A phenylalanine sits in a loop among aspartates and arginines, a hydrophobic ring on an otherwise highly charged stretch of the target, a head-to-tail adaptor from Eubacteriales.

The target sequence: MAYADYAFYSGTWHGTMPEADFDKWADRASLEIDRVTFDRAADAPDNMSKRLQLCCCALADQLEAWAALDAKTQAGAVASENVDGYSVSWRDGGTPAAMRADRQSVLSGICSDYLTYPENLMYTGVWRP

The starting antibody Fv: VH: QVQLQESGPGLVKPSETLSLTCTVSGFSVGRRHSHWVRQAPGKGLEWLGVILPLDETLYNTPFTSRLTISVDTSKNQFSLKLSSVTAADTAVYYCARMKKSALDHWGQGTLVTVSS VL: EIVLTQSPDFQSVTPKEKVTITCRASQSVNKYLHWYQQKPDQSPKLLIKHATELVSGIPSRFSGSGSGTDFTLTINSLEAEDAATYYCQQTFGSPLTFGQGTKLEIK

Computed backbone of the complex, before any changes:
């Protein structure tokens, strides 16, 4: 179950994703909220309801933007490899593990912007795979 | 109706791998936080770890090198493997579901004895 | 790691008396402190979640109080079936930790 529905996303958040895309990313966003709050967001008081909806929308947009960037980067990398048999320097992006850590930090920052006031739902530890 | 049930061998030899499965019903293991907790005879409760949706895991510090928690969403099961066991790993092992940040449903527990 | 220290470790109690068990956290866990009852040869049973919320089906003689670092479980009129070991547990931060337990016995 997602913390925001499409009516809120399109009508209040003014998001631009089609409904099918939002439904996918809102589900993923809701799993992220449950991760960073150790599942306590589901029992949040009523004064956190709108903050959870806003957080879900912000995360969904961020996740969609990264998926689009990743698809574009993969296509560009493939195109540049085929020219002449020489090694081609890859763009600045760091290692896959460093990128994943950076992205988790961004998601946690988004969650902190919405989920620490008026009630703090955030887990205070460090997530490690 | 939420139910969890542990299963696996009750006797494991030292240095081998302890392997348990929790079969769940009444919720999707792929959508919830699923935990393993153990209790040595006469001792307190010890949290082992959790598996989250999309196979993300978090283990208690002493077990990070020996513990693997995994999930099979098609069977609605999650599993524990603890390698290189010793007598100190003899315990009752519980699986449990987290909902609203509390362990609200527990399996009945299964005793695993590590002995030659 | 957040350490939970329960007090007392053991208490022998008379039926109908009021019993209090304390749990102290080494740092704030906000309200994310839970109480479990474990009878011999049984799995733990959630009594109270989020420090004060009595779980459905648990007798009203059980109550919880506190926030931050200091928490109390109270049994207002002890029944014979309340003889058990009681654990506090925090889910504020990883790793999740339990208190060492408080064993209650009937005199």
């Amino acid at each position: 179950m997602a913390y925001a529905d499409y009516a809120f996303y399109s009508g209040t958040w003014h998001g631009t994703m089609p409904e099918a895309d939002f439904d996918k990313w809102a589900d993923r966003a809701s799993l992220e909220i449950d991760r960073v709050t150790f599942d306590r967001a589901a029992d949040a008081p009523d004064n956190m309801s709108k903050r959870l909806q806003l957080c879900c929308c912000a995360l969904a947009d961020q996740l969609e933007a990264w998926a689009a960037l990743d698809a574009k980067t993969q296509a560009g990398a493939v195109a540049s490899e085929n020219v002449d048999g020489y090694s081609v320097s890859w763009r600045d992006g760091g290692t896959p593990a460093a990128m994943r850590a950076d992205r988790q930090s961004v998601l946690s920052g988004i969650c902190s912007d919405y989920l620490t006031y008026p009630e703090n739902l955030m887990y205070t530890g460090v997530w490690r795979p | 109706q939420v139910q969890l049930q542990e299963s696996g061998p009750g006797l494991v030899k030292p240095s081998e791998t302890l392997s348990l499965t929790c079969t769940v019903s009444g919720f999707s293991v792929g959508r919830r936080h699923s935990h393993w907790v153990r209790q040595a005879p006469g001792k307190g409760l010890e949290w082992l770890g959790v598996i989250l949706p999309l196979d993300e895991t978090l283990y208690n510090t002493p077990f990070t090198s020996r513990l693997t928690i995994s999930v099979d969403t098609s069977k609605n099961q999650f599993s524990l493997k603890l390698s290189s066991v010793t007598a100190a790993d003899t315990a009752v092992y519980y699986c449990a579901r987290m909902k609203k940040s509390a362990l609200d449903h527990w399996g009945q527990g299964t005793l695993v004895t590590v002995s030659s | 790691e957040i350490v939970l220290t329960q007090s007392p470790d053991f208490q022998s109690v008379t039926p109908k008396e009021k019993v209090t068990i304390t749990c102290r956290a080494s740092q704030s866990v906000n309200k994310y402190l839970h109480w479990y009852q474990q009878k011999p040869d049984q799995s733990p049973k959630l009594l109270i979640k989020h420090a004060t919320e009595l779980v459905s089906g648990i007798p009203s003689r059980f109550s919880g109080s506190g926030s931050g670092t200091d928490f109390t479980l109270t049994i207002n009129s002890l029944e014979a079936e309340d003889a058990a070991t009681y654990y506090c547990q925090q889910t504020f931060g990883s790793p999740l930790t339990f208190g060492q337990g408080t064993k209650l016995e009937i005199k």

Every structure and effect on binding here is a prediction model's presumably sensible estimate, and none is measured. Numbering is sequential along each chain. Antibody residues are marked heavy or light, and unmarked residues belong to the target. Each trial starts from the best design so far, the incumbent.

Problem: What does heavy M98G do in CDR-H3?

Solution: It is predicted to diminish binding and is not kept. Methionine rests against target F38 and D39, whereas with glycine the model cannot place the antibody reliably. Removing the side chain probably takes support from the target's ring and may loosen CDR-H3.

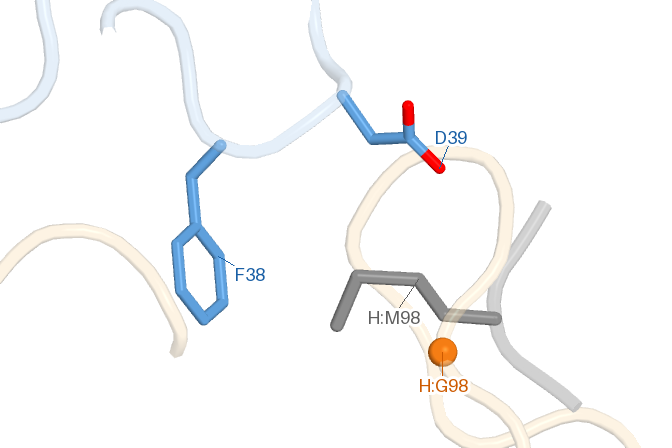
Heavy M98G near target F38 and D39, with the old side chain gray, the new one orange and target residues blue. Each close-up shows one of several predicted models, with close polar atoms joined by dashes; the text follows the consensus of the predictions, so the two can differ.

Problem: How does heavy K99Y, next along the loop, fare?

Solution: Predicted binding is improved, and this design becomes the incumbent. Lysine and tyrosine both merely graze target D39, so the contacts do not explain the gain.

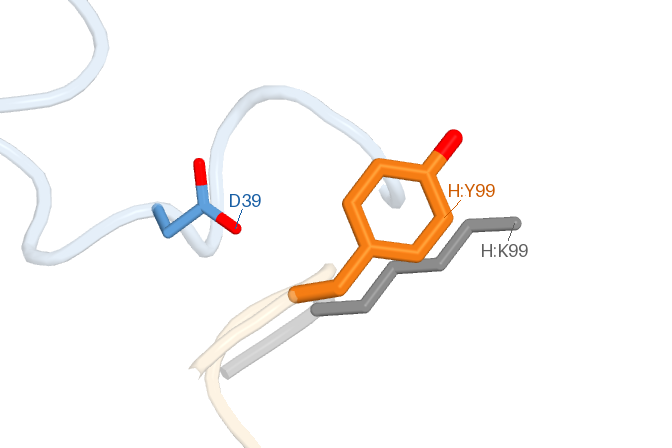
Heavy K99Y beside target D39.

Problem: What follows from the framework change light K49Y?

Solution: Predicted binding is about unchanged, so the incumbent stays. Tyrosine gives up lysine's salt bridge to target D43, but heavy K100 forms one with the same aspartate, which may compensate.

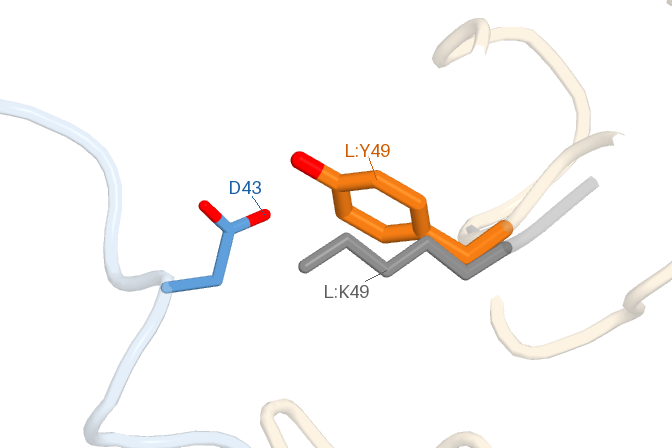
Light K49Y beside target D43.

Problem: Does moving a side chain's branch point matter in CDR-H2, as in heavy L58I?

Solution: The modelled interface holds level, and leucine stays. Leucine lies against target W127, while isoleucine only brushes F38, suggesting that the tryptophan contact contributes little.

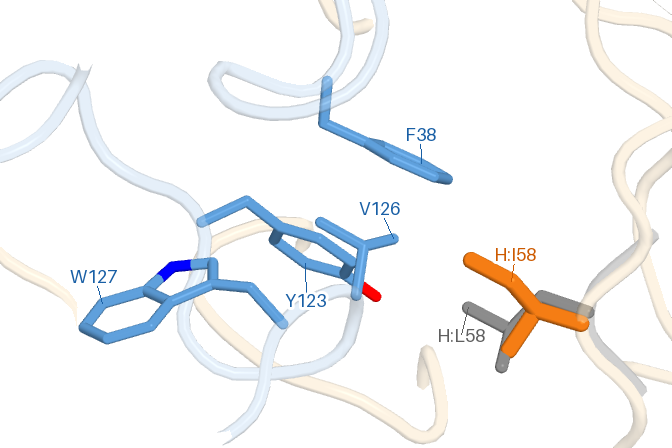
Heavy L58I with target F38, Y123, V126 and W127.

Problem: What happens when light L96H puts a polar ring in CDR-L3?

Solution: It is a comparable predicted binder and is not adopted. Histidine keeps leucine's contact with target F38 and adds packing and a hydrogen bond to Y123. These gains may be offset as light S94 stops packing against Y123 and heavy S101 against R40.

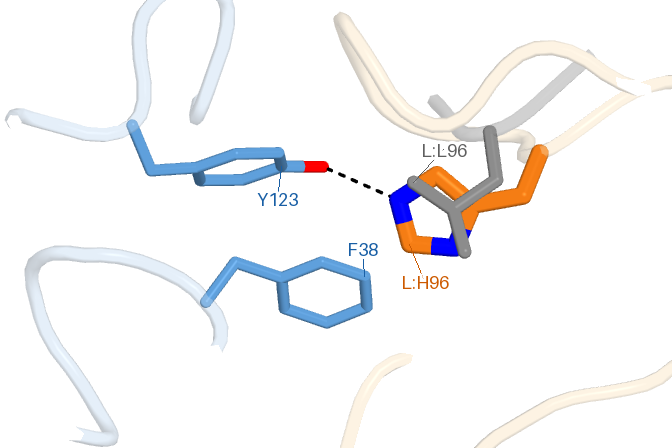
Light L96H with target F38 and Y123.

Problem: How does a positive charge in CDR-L2, light H50K, compare?

Solution: Predicted binding hardly moves, and histidine remains. Histidine touches and hydrogen-bonds to target D43; lysine makes a salt bridge to it and a hydrogen bond to its backbone. One polar arrangement seems to be worth about as much as the other.

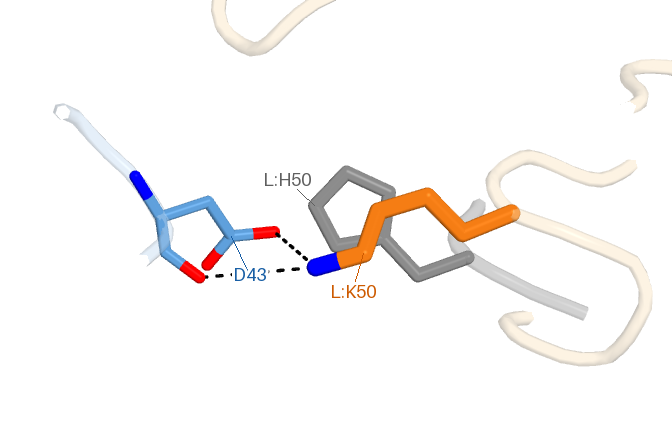
Light H50K beside target D43.

Problem: What if heavy L58G removes a CDR-H2 side chain altogether?

Solution: By the model, the design is about as likely to bind, and the incumbent stands. Glycine scarcely reaches target W127, but heavy V50 now meets that ring. The leucine appears dispensable.

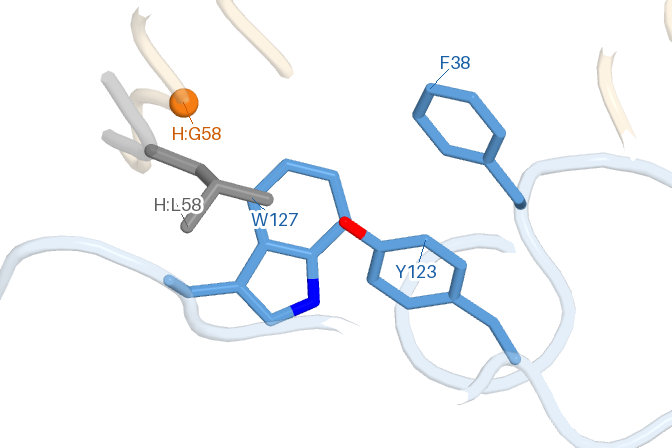
Heavy L58G with target F38, Y123 and W127.

Problem: What does an acid do in CDR-L1, as in light Y32E?

Solution: Predicted binding is sharply reduced, and the change is dropped. Tyrosine lies against target R40, and although glutamate offers the opposite charge, no dependable complex emerges. The arginine may need a broad ring to rest on more than it needs a counter-charge.

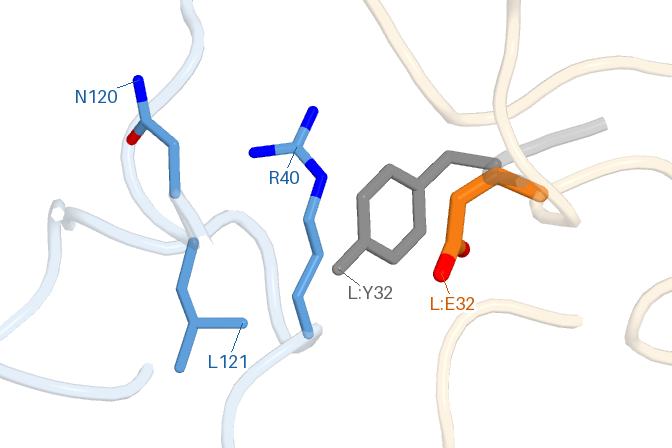
Light Y32E with target R40, N120 and L121.

Problem: What comes of replacing the CDR-H2 proline through heavy P53V?

Solution: The modelled interface improves greatly, giving a new incumbent that also carries heavy K99Y. Proline touches target L31, while valine reaches L31, D34 and R35 along the helix.

The neighbours adjust too. Heavy H33 hydrogen-bonds to the backbone of D34, heavy L52 meets F38 and heavy L54 meets E32. Meanwhile heavy L52 and heavy L58 leave W127, and heavy V50 leaves F38. Lifting proline's backbone constraint plausibly lets the loop settle along the helix.

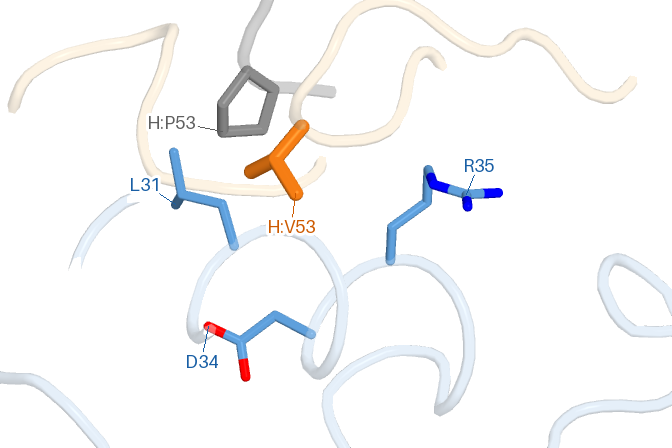
Heavy P53V with target L31, D34 and R35.

Problem: How does an aromatic ring fare in CDR-H3 with heavy M98F?

Solution: Predicted binding is essentially unchanged, so methionine stays. Phenylalanine keeps the contact with target F38 and adds D39, while light T91 loses its backbone hydrogen bond to R40. Taken with the glycine trial, this suggests that the position needs hydrophobic bulk but accepts different shapes.

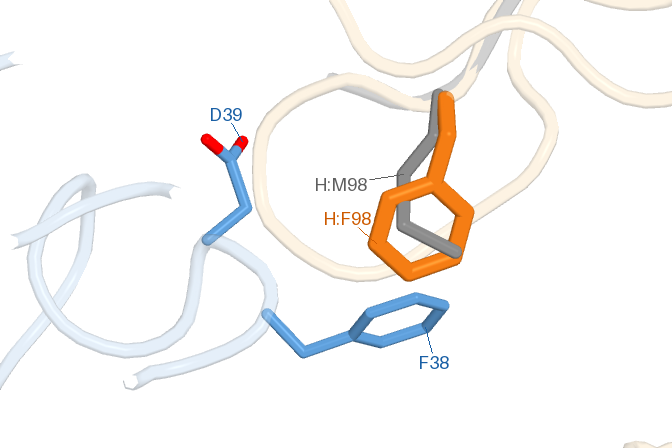
Heavy M98F with target F38 and D39.

Problem: What is the effect of shortening a CDR-H2 side chain with heavy L54A?

Solution: This is a far poorer predicted binder and is set aside. Leucine spans target R28, L31 and E32, whereas alanine only skims target R35 and R100, and heavy V53 loses its contact with D34. Leucine's reach probably helps seat the loop, since even charged residues offer hydrocarbon stems to pack against.

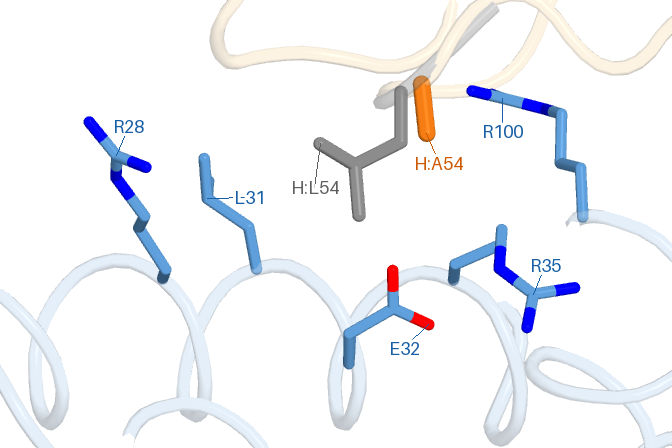
Heavy L54A with target R28, L31, E32, R35 and R100.

Problem: What does heavy S101R bring to CDR-H3?

Solution: The modelled interface deteriorates badly, and serine is retained. Serine hydrogen-bonds to the backbone of target F38 and R40. Arginine bonds to the backbone of T37 and F38 and lies against F38 and Y123, but the antibody shifts. Light H50 no longer packs against D43, and light T91 loses its bond to R40. The long side chain seems to fit only by displacing its surroundings.

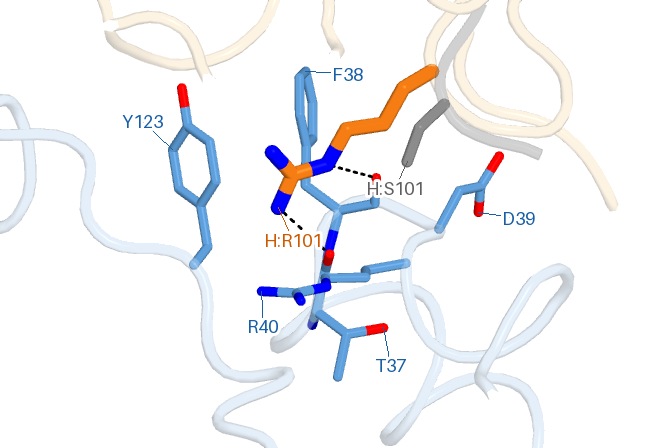
Heavy S101R with target T37, F38, D39, R40 and Y123.

Problem: What happens when light Y32F removes a hydroxyl from CDR-L1?

Solution: Predicted binding stays much the same, as does the incumbent. Phenylalanine lies against target R40 just as tyrosine does. Alongside the glutamate result, this points to the ring as the useful part.

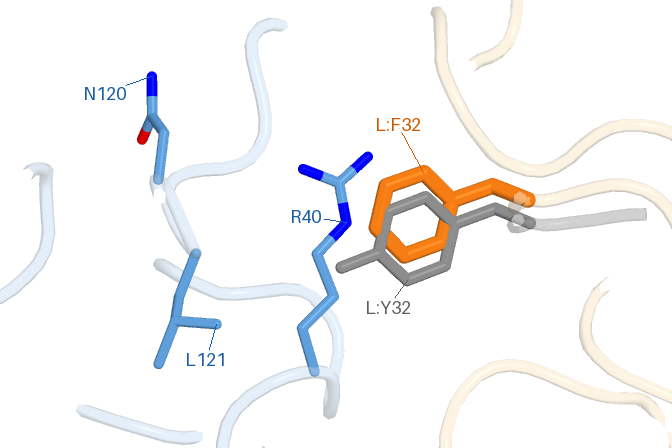
Light Y32F with target R40, N120 and L121.

Problem: How does CDR-H3 respond to heavy S101W?

Solution: The design is far less likely to bind, by the model, and is discarded. Serine's hydrogen bonds to the target backbone give way to a complex too uncertain to interpret. Arginine and tryptophan differ in chemistry but share bulk, so crowding is the likely cause.

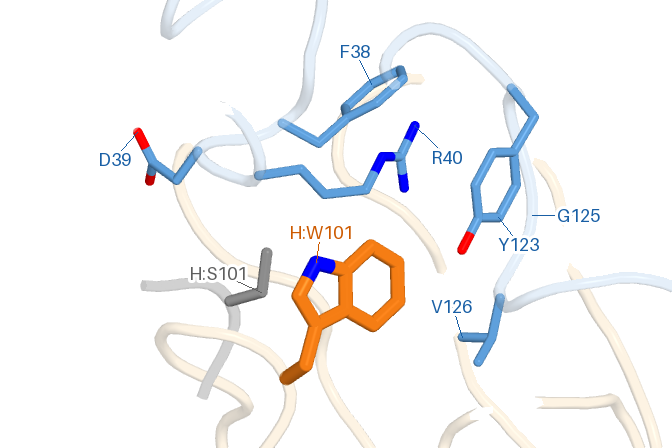
Heavy S101W with target F38, D39, R40, Y123, G125 and V126.

Problem: What does adding a side chain to CDR-L3 through light G93K do?

Solution: The modelled interface is neither better nor worse, and glycine stays. Its backbone hydrogen bond to target Y123 is replaced by glancing contact with Y123 and T124, and light T91 loses its bond to R40. Neither bond appears essential.

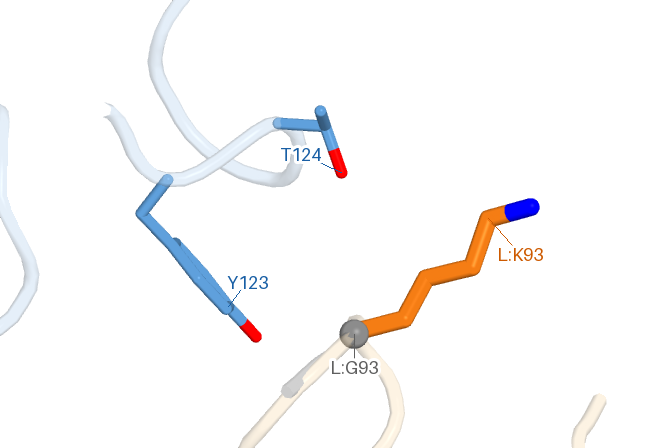
Light G93K with target Y123 and T124.

Problem: How does exchanging a charge for a ring in CDR-H3, heavy K100Y, turn out?

Solution: It is predicted to diminish binding greatly, so lysine is kept. Both residues make a backbone hydrogen bond to target D39 and lie against A42 and D43, so the contacts leave the loss unexplained. A positive charge may simply suit these nearby aspartates.

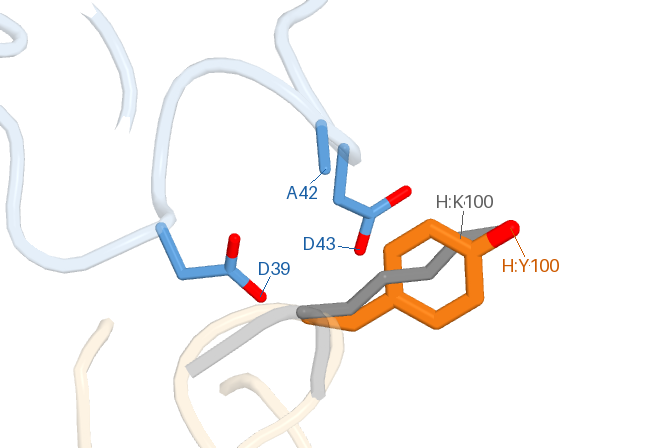
Heavy K100Y with target D39, A42 and D43.

The best design overall carries heavy P53V/K99Y. It is a far better predicted binder than the start, and its interface is modelled with confidence.

Its sequence: VH: QVQLQESGPGLVKPSETLSLTCTVSGFSVGRRHSHWVRQAPGKGLEWLGVILVLDETLYNTPFTSRLTISVDTSKNQFSLKLSSVTAADTAVYYCARMYKSALDHWGQGTLVTVSS VL: EIVLTQSPDFQSVTPKEKVTITCRASQSVNKYLHWYQQKPDQSPKLLIKHATELVSGIPSRFSGSGSGTDFTLTINSLEAEDAATYYCQQTFGSPLTFGQGTKLEIK

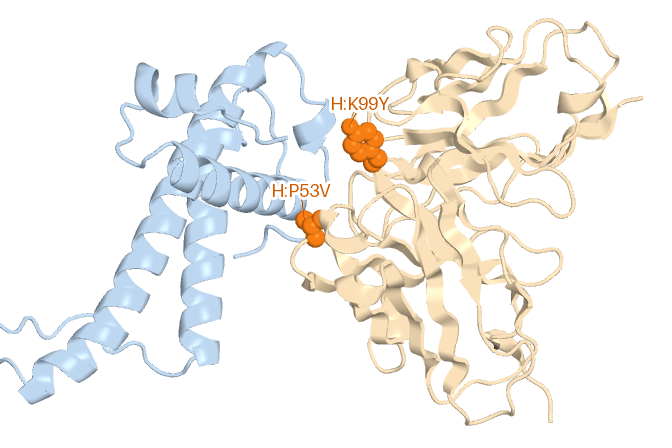
The whole final complex, with the target pale blue, the antibody pale orange and the heavy P53V/K99Y side chains as orange spheres.

The predictions favor a binder that covers both the target helix from D27 to R35 and the loop that follows. Along the helix, they favor valine over proline at heavy 53 and leucine's reach at heavy 54, flanked by salt bridges from heavy R31 to D27 and heavy E56 to R35. At the loop, they favor hydrophobic bulk at heavy 98 against F38, an aromatic ring at light 32 against R40, and a small hydrogen-bonding side chain at heavy 101. Lysine is preferred to tyrosine at heavy 100 and the reverse at heavy 99, though the contacts do not show why.

Heavy 58 and light 49, 50, 93 and 96 tolerate the changes tried. The things to avoid, by the model, are trimming heavy 54 or 98, crowding heavy 101, putting an acid at light 32 and trading the heavy 100 lysine for tyrosine.